Side-chain replacements in an antibody Fv against a Terriglobus polymerase nucleotidyl transferase domain-containing protein

Target sequence: MNGRHEIDSRREQIEAICREHGVARLLVFGSVLRDDFNPDTSDIDLLVKFMPNVQKPWAGEYTDLQSAMEALFRRRVDVIPEGSIKNPYRLVNIEREQELLYAA

Starting Fv: VH: QVQLVQSGAEVKKPGSSVKVSCRASGGTFSRYAYSWVRQAPGQGLEWMGGIFLILGTTHYAQKFQGRVTITADASTSTAYMELSSLRSEDTAVYYCARLGVEEYGGKIIYLPAFGYWGQGTLVTVSS VL: AIRMTQSPSSVSASVGDRVTITCRASQSVFRSLAWYQQKPGKAPKLLIYSASRLQSGVPSRFSGSGSGTDFTLTISSLQPEDFATYYCQQDFDLPFTFGPGTKVDIK

In silico complex, binder last:
């Protein structure tokens, strides 16, 4: 049993949030794409690239998106800038399992 | 059960080198990542570098670049850290540590934290 | 390298007290933060990874919170075995860096 239901059941809402927040690309990775996803405790991990000129003070565009997605999924959601993870130990996991959710 | 057993304490002169070993048990050695972290007396923890065996890559903190060499021998399930051109400031306990893992569908998922530690090796550098 | 600070540097507390330790990173590390416990003469022990995830076998009185640059470790009811030094560590970027530690002593 995997967490793809969490994504698939919310596709239209994900797209609406992405348009509202000026998202250019959104990817999902991690346990939500695997059968070890725990519906009670697992996070949803997202990589994001915003459209030009969306920046807000104190990285507010990231925190606003994170809050909207946490409200949608009713669980912890990590929103991370696409390309910002440089730790190879984390990158090996991400490169194995990611999926495009939205492109503008 | 994962265990990391390190070589014994050493006393070294300035300018010399030390090579500390870390023998791993309780799993398939070549599937994991091993790091070296040191702690000077009364001080905090300092990451020196690590070897990611499944990728065949090694990473060093820039402070130690050129003085530290991290290697592994799969036939003996042993990781090594060699530190050259020793100074008195290199007096410390040297730990080996392994990333935590979860296994899923035949894949290893690397937890981004050090779940397993050796007992430490005291290296004293004195004139 | 990402600098890590901790506050306080030490705290005196009694068994049963709630203890809160803070950690700050010089730039956002998102949720890529771990907490370790170290007793004298022993190796560090992982308590919390990914800011708030409890390591297997760690008592539930330990909890972690925060994201970005500010993080908290909480011990809800201090036990005799909890007197130790606690370190935060970011794993967002290489080199991995640790905070300077917070010593929790018996009052």
């Amino acid at each position: 049993m995997n967490g793809r239901h969490e994504i698939d059941s919310r596709r239209e809402q994900i797209e609406a949030i992405c348009r509202e927040h000026g998202v250019a690309r959104l990817l999902v990775f991690g346990s939500v794409l695997r059968d070890d996803f725990n519906p009670d405790t697992s996070d949803i991990d997202l990589l994001v690239k915003f459209m030009p000129n969306v920046q807000k003070p104190w990285a507010g565009e990231y925190t606003d998106l994170q809050s909207a997605m946490e409200a949608l999924f009713r669980r912890r959601v990590d929103v991370i800038p696409e390309g910002s993870i440089k730790n190879p130990y984390r990158l090996v996991n991400i490169e194995r399992e990611q999926e495009l959710l939205y492109a503008a | 059960q994962v265990q990391l057993v390190q070589s014994g304490a050493e006393v070294k002169k300035p300018g010399s080198s030390v090579k500390v070993s870390c023998r791993a048990s309780g799993g398939t050695f070549s599937r994991y990542a091993y790091s070296w972290v040191r702690q000077a007396p009364g001080q905090g923890l300092e990451w020196m570098g690590g070897i990611f065996l499944i990728l065949g890559t090694t990473h060093y903190a820039q402070k130690f670049q050129g003085r530290v060499t991290i290697t592994a021998d799969a036939s003996t399930s042993t990781a090594y850290m060699e530190l050259s051109s020793l100074r008195s400031e290199d007096t410390a306990v040297y730990y080996c540590a392994r990333l935590g893992v979860e296994e899923y569908g035949g894949k290893i998922i690397y937890l981004p934290a050090f779940g397993y530690w050796g007992q430490g090796t005291l290296v004293t550098v004195s004139s | 390298a990402i600098r890590m600070t901790q506050s306080p540097s030490s705290v005196s507390a009694s068994v049963g007290d709630r203890v809160t330790i803070t950690c700050r990173a010089s730039q956002s590390v998102f949720r890529s933060l771990a907490w370790y416990q170290q007793k004298p003469g022993k190796a560090p022990k992982l308590l919390i990874y990914s800011a708030s995830r409890l390591q297997s076998g760690v008592p539930s009185r330990f909890s972690g919170s925060g994201s970005g640059t500010d993080f908290t470790l909480t011990i809800s009811s201090l036990q005799p075995e909890d007197f130790a030094t606690y370190y935060c560590q970011q794993d967002f970027d290489l080199p991995f860096t640790f905070g300077p530690g917070t010593k929790v002593d018996i009052k």

The site comprises a target helix bearing Pro88, Tyr89, Arg90, Val92, Asn93 and Arg96, the strand from Asp78 to Pro81, and nearby loops, including the charged stretch Arg34 to Asp36. Antibody residues are marked VH or VL, and unmarked residues belong to the target. Numbering is sequential along each chain. All structures and binding effects described here are computed, not measured. Each design is made from the working design, the best so far.

Design 1. VH Tyr110Asp replaces a CDR-H3 residue that rests against Val92 and has a backbone hydrogen bond with Asn93. The design is less likely to bind, by the model, and is dropped. No reliable pose emerges, but a small, charged side chain is probably a poor substitute for a ring beside valine.

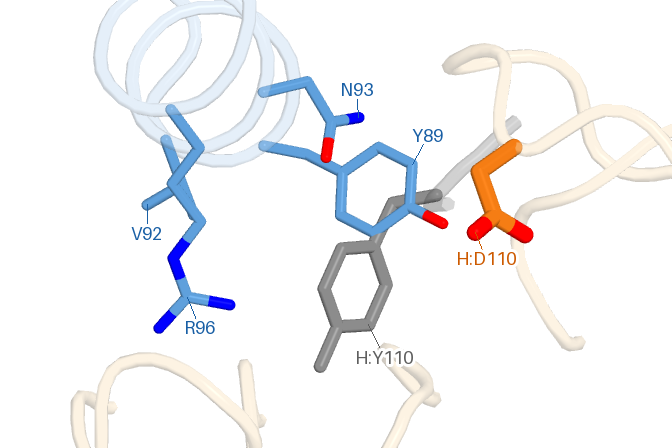
VH Tyr110Asp is shown with the old side chain in gray, the new one in orange, and target residues Tyr89, Val92, Asn93 and Arg96 in blue. Dashes in these pictures mark polar contacts in a single prediction; only those that persist from model to model count as bonds in the text.

Design 2. VL Ser50Asp alters a CDR-L2 serine that has a backbone hydrogen bond with Arg76. The replacement is predicted to stabilize the complex and enters the working design. The aspartate forms a salt bridge with Arg90, already paired with VL Asp91, and this added charge pairing likely explains the gain. Elsewhere, VL Asp93 meets Lys86, and VL Arg31 stops packing against Arg76.

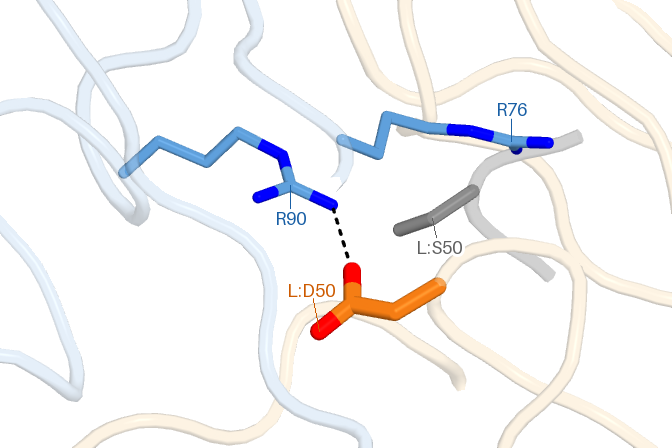
VL Ser50Asp is shown with Arg76 and Arg90.

Design 3. VL Phe30Asn removes a CDR-L1 ring that lies over Ile80 and Pro81. The model makes this design less likely to bind, so phenylalanine stays. Asparagine only grazes Ile80 and seems too small and polar to cover this nonpolar patch.

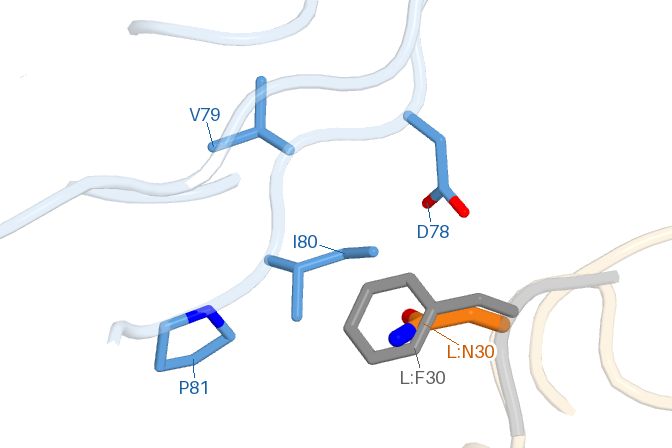
VL Phe30Asn appears beside the strand from Asp78 to Pro81.

Design 4. VH Tyr110Thr is combined with VL Asp91Gln in CDR-L3. The tyrosine contacts Val92 and Asn93, while the aspartate pairs with Arg90 and has a backbone hydrogen bond with Asn87. Together they are predicted to destabilize the complex greatly, and neither is kept. The Fv cannot be placed with confidence. Loss of the ring, the charge or both may be responsible.

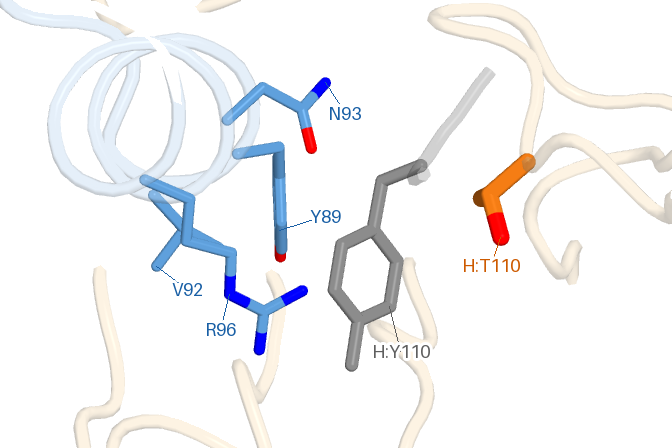
VH Tyr110Thr is laid onto the earlier design's pose near Tyr89, Val92, Asn93 and Arg96.

Design 5. VH Tyr104Gln changes a CDR-H3 residue that currently touches Asp35. Predicted stability is about the same, and the working design stands. Glutamine lies against Arg34 instead, suggesting that this charged loop does not need an aromatic partner here.

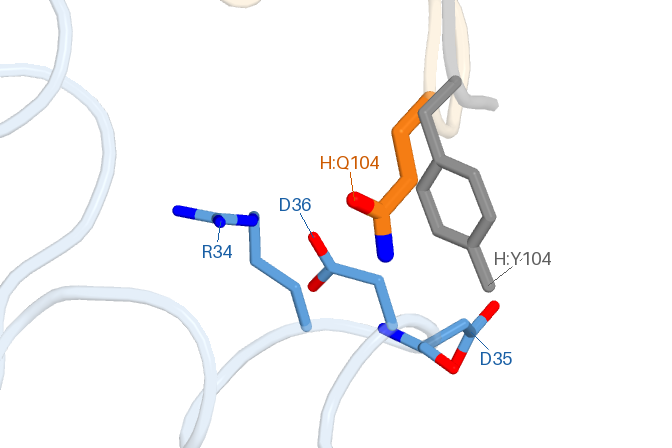
VH Tyr104Gln is shown with Arg34, Asp35 and Asp36.

Design 6. VH Phe52Ile replaces a CDR-H2 ring in contact with Pro88, Tyr89 and Val92. It is predicted to destabilize the complex and is set aside. Isoleucine keeps Pro88 and Tyr89 but misses Val92. Thinner coverage of the helix apparently outweighs a new salt bridge between VH Lys107 and Glu97.

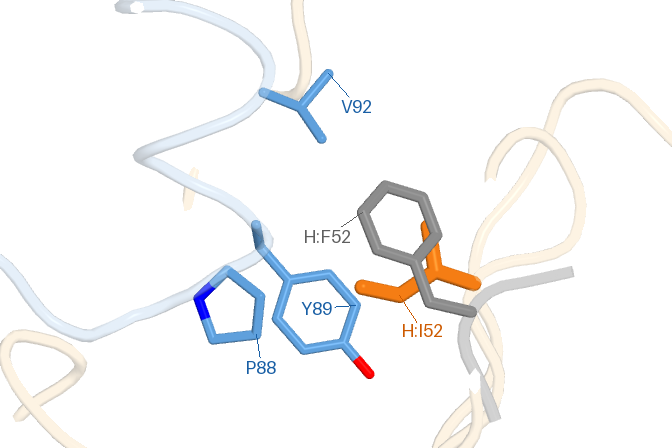
VH Phe52Ile appears with Pro88, Tyr89 and Val92.

Design 7. VH Ile109Phe enlarges a CDR-H3 residue that leans on Arg34. By the model, binding is about as likely as before, so isoleucine remains. The ring reaches Asn93, Arg96 and Glu97 as well as Arg34, but these polar neighbors may offer little reward for hydrophobic bulk.

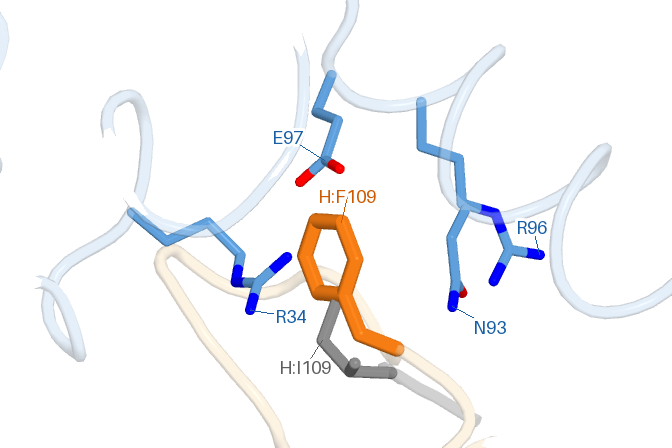
VH Ile109Phe is shown with Arg34, Asn93, Arg96 and Glu97.

Design 8. VH Leu99Ile and VH Tyr104Gln alter CDR-H3 residues that touch Tyr89 and Asp35, respectively. The pair is predicted to stabilize the complex, and both are carried forward. VH Ile99 still meets Tyr89, and VH Gln104 touches Asp36. Tyr89 gains backbone hydrogen bonds with VH Arg31, VH Tyr32 and VH Ile54, while contacts lapse between VH Phe52 and Val92, VH His59 and Pro88, and VH Ile108 and Arg96. Since the glutamine alone is neutral in design 5, the β-branched isoleucine may be seating Tyr89 better, by itself or with the glutamine's help.

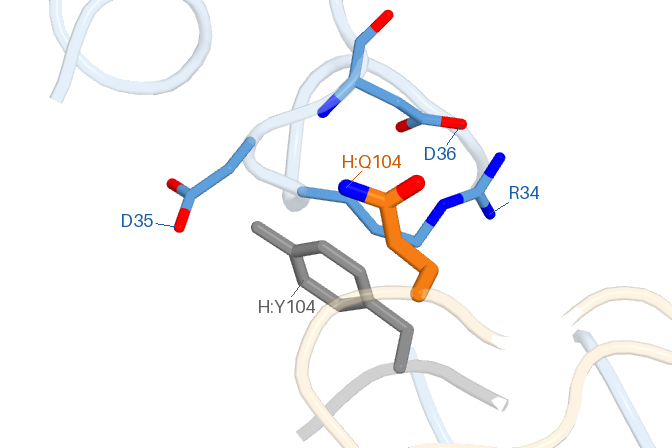
VH Tyr104Gln appears beside Arg34, Asp35 and Asp36.

Design 9. VH Tyr110Phe accompanies VL Ser32Gln in CDR-L1. The tyrosine now contacts Tyr89, Val92 and Asn93, and the serine touches and hydrogen-bonds to Arg90. The model finds little change in the likelihood of binding, and neither is adopted. Phenylalanine preserves the tyrosine's contacts, so the hydroxyl appears dispensable. Glutamine touches Arg90 without the hydrogen bond, and VH Leu53 gains a backbone hydrogen bond with Tyr89, so offsetting effects are possible.

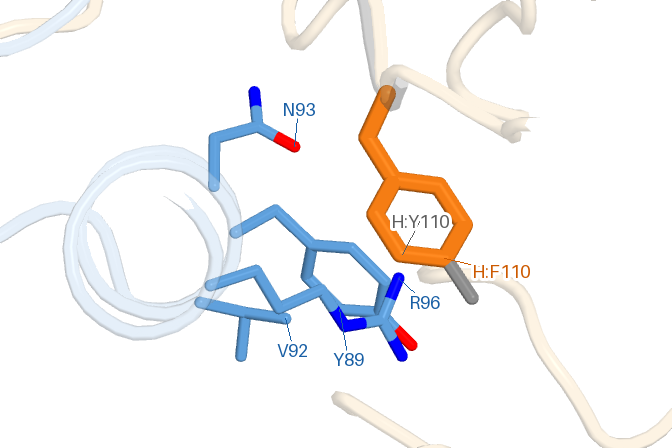
VH Tyr110Phe is shown with Tyr89, Val92, Asn93 and Arg96.

Design 10. VH Ile109Trp puts an indole where isoleucine touches Arg34. Predicted stability is essentially unchanged, and the replacement is not kept. Tryptophan contacts Arg34, Asn93 and Glu97 and hydrogen-bonds to the last, but VH Lys107 loses its salt bridge with that glutamate. The exchange may simply cancel out.

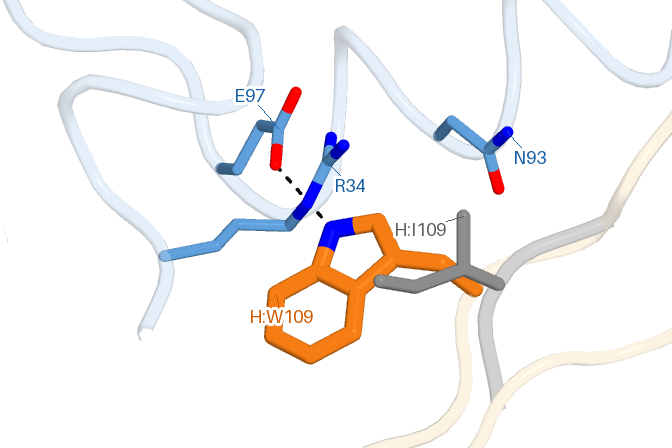
VH Ile109Trp appears with Arg34, Asn93 and Glu97.

Design 11. VL Phe30Leu replaces the ring now spanning Asp78, Ile80 and Pro81. Binding becomes less likely, by the model, and the design is dropped. Leucine reaches only Ile80. Together with design 3, this suggests that the strand needs the breadth of a ring as well as nonpolar character.

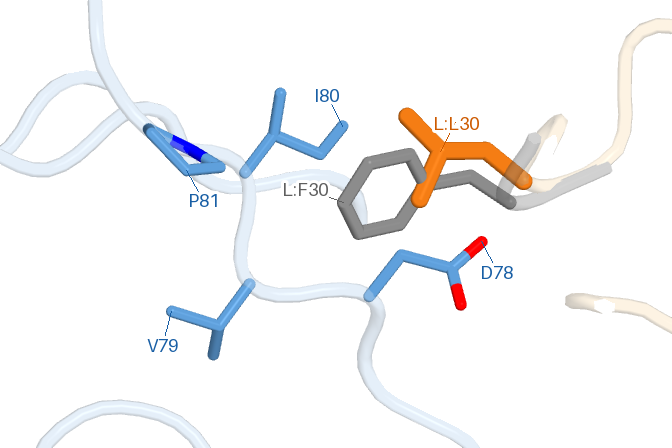
VL Phe30Leu is shown beside the strand from Asp78 to Pro81.

Design 12. VH Tyr110Ser shortens the residue that contacts Tyr89, Val92 and Asn93. It is predicted to destabilize the complex severely and is discarded. There is no dependable pose to inspect, but serine presumably leaves the nonpolar face of the helix uncovered.

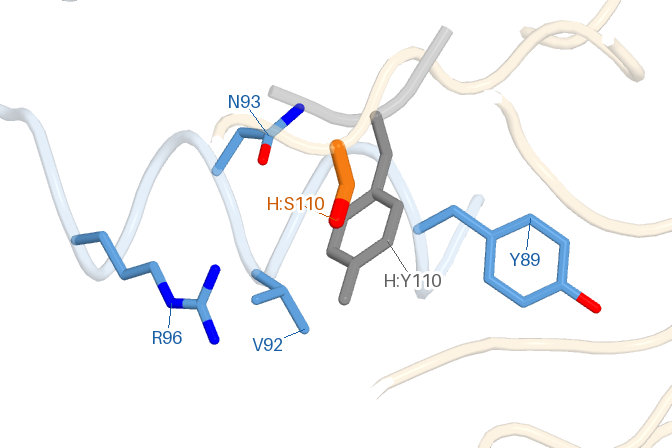
VH Tyr110Ser appears with Tyr89, Val92, Asn93 and Arg96.

Design 13. VH Tyr32Ile, at a CDR-H1 residue with a backbone hydrogen bond to Tyr89, is paired with VH Tyr110Val, at the contact with Tyr89, Val92 and Asn93. The design is far less likely to bind, by the model, and both tyrosines stay. Isoleucine makes no lasting contact, and valine keeps Tyr89 and Asn93 but loses Val92. Tyr89 also loses its hydrogen bonds with VH Arg31 and VH Ile54, although VL Phe96 now touches it and VH Ile108 regains Arg96. The enclosure of Tyr89 seems to loosen, and either replacement could contribute.

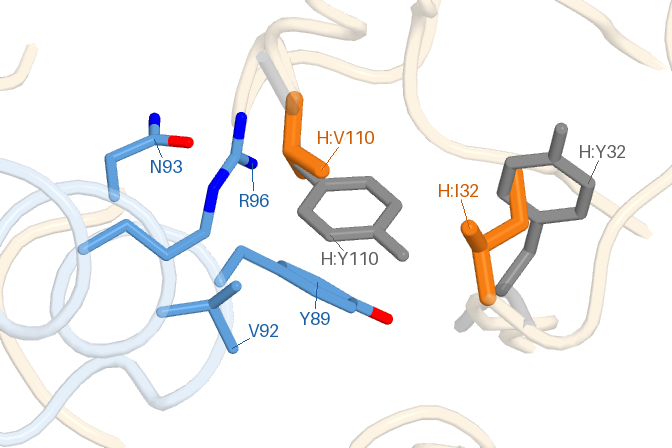
VH Tyr110Val and VH Tyr32Ile are shown with Tyr89, Val92, Asn93 and Arg96.

Design 14. VH Phe52Lys exchanges the ring against Pro88 and Tyr89 for a flexible cation. A large destabilization of the complex is predicted, and phenylalanine is retained. The pose is uncertain, but the cost of burying a charge could explain why lysine fares worse than isoleucine does in design 6.

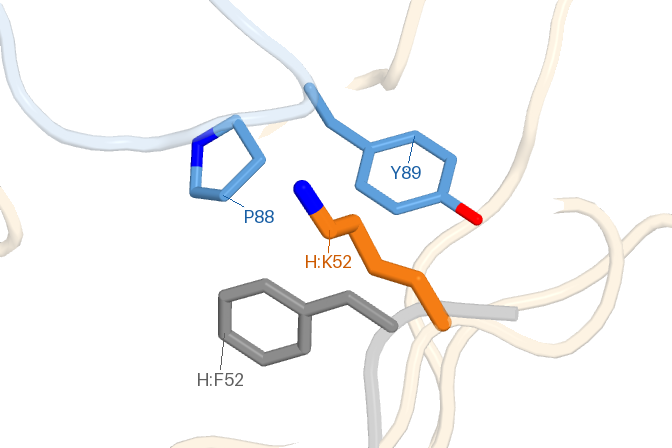
VH Phe52Lys is laid onto the earlier design's pose beside Pro88 and Tyr89.

Design 15. VH Leu55Phe changes a CDR-H2 residue that touches Pro88. This design is more likely to bind, by the model, and becomes the working design. Phenylalanine keeps Pro88 and extends to Tyr89 and Val92, probably burying more of the helix's nonpolar surface.

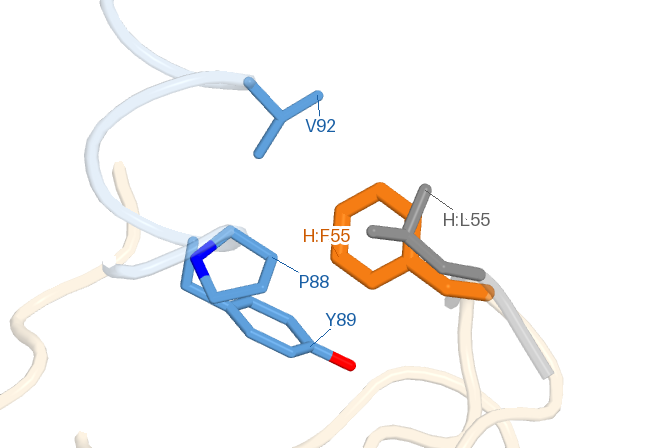
VH Leu55Phe appears with Pro88, Tyr89 and Val92.

Design 16. VH Gln104Phe returns a ring to the position touching Asp36. The complex is predicted to be about equally stable, so glutamine stays. Phenylalanine meets Arg34 and Asp36, VH Glu102 no longer lies near Asp36, and VH Ala33 gains a backbone hydrogen bond with Tyr89, while VL Phe30 loses Asp78. This position again appears tolerant.

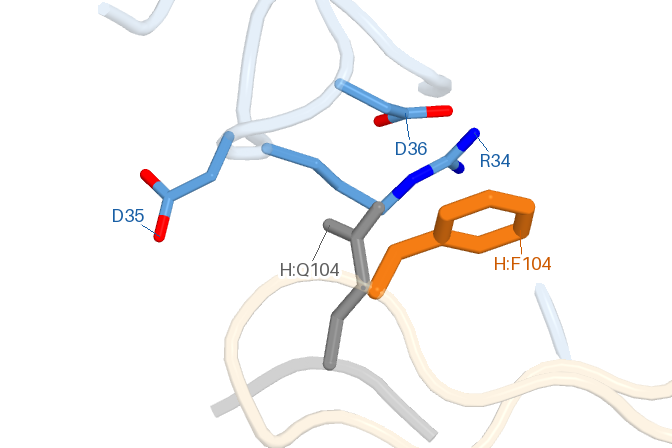
VH Gln104Phe is shown with Arg34, Asp35 and Asp36.

Design 17. VH Glu102Arg reverses a CDR-H3 charge lying near the like-charged Asp36, and VH Tyr110Arg replaces the residue contacting Tyr89, Val92 and Asn93. The model makes the pair much less likely to bind, and it is rejected. No trustworthy pose is found. Designs 1 and 12 suggest that losing the ring could be enough, leaving the effect of the charge reversal unknown.

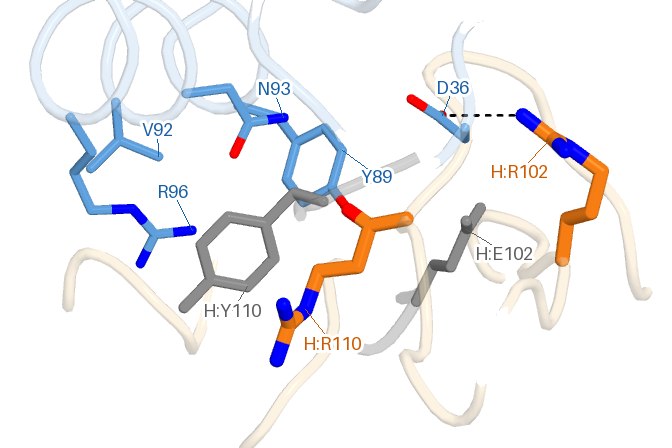
VH Tyr110Arg and VH Glu102Arg appear with Asp36, Tyr89, Val92, Asn93 and Arg96.

The best overall is design 15, which carries VL Ser50Asp, VH Leu55Phe, VH Leu99Ile and VH Tyr104Gln. By the model, it is far more likely to bind than the starting Fv, and its interface is predicted with confidence.

Final Fv: VH: QVQLVQSGAEVKKPGSSVKVSCRASGGTFSRYAYSWVRQAPGQGLEWMGGIFLIFGTTHYAQKFQGRVTITADASTSTAYMELSSLRSEDTAVYYCARIGVEEQGGKIIYLPAFGYWGQGTLVTVSS VL: AIRMTQSPSSVSASVGDRVTITCRASQSVFRSLAWYQQKPGKAPKLLIYDASRLQSGVPSRFSGSGSGTDFTLTISSLQPEDFATYYCQQDFDLPFTFGPGTKVDIK

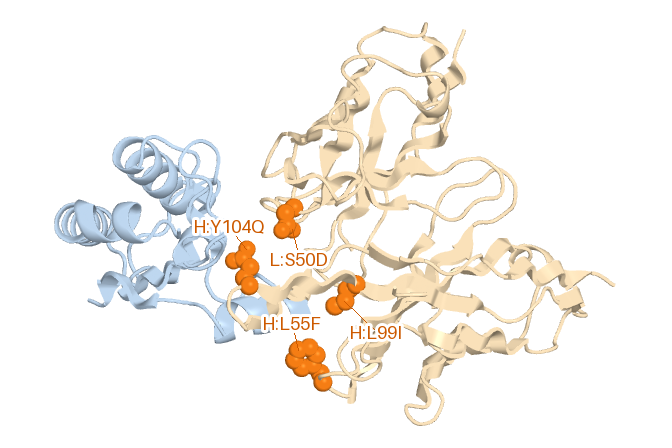
The final complex is shown with the target in pale blue, the Fv in pale orange, and side chains that differ from the start as orange spheres.

The predictions favor aromatic cover for the helix face of Pro88, Tyr89 and Val92: phenylalanine at VH 52 and VH 55, and tyrosine or probably phenylalanine at VH 110. VH Ile99 and nearby backbone hydrogen bonds complete the setting of Tyr89. The predictions also favor aspartate at VL 50, joining VL Asp91 around Arg90, and a broad ring at VL 30 over Ile80 and Pro81. VH 104 and VH 109, which face charged loops, accept several side chains without predicted gain from extra bulk. The replacements to avoid are small or charged residues at VH 110, aliphatic or charged residues at VH 52, and smaller side chains at VL 30.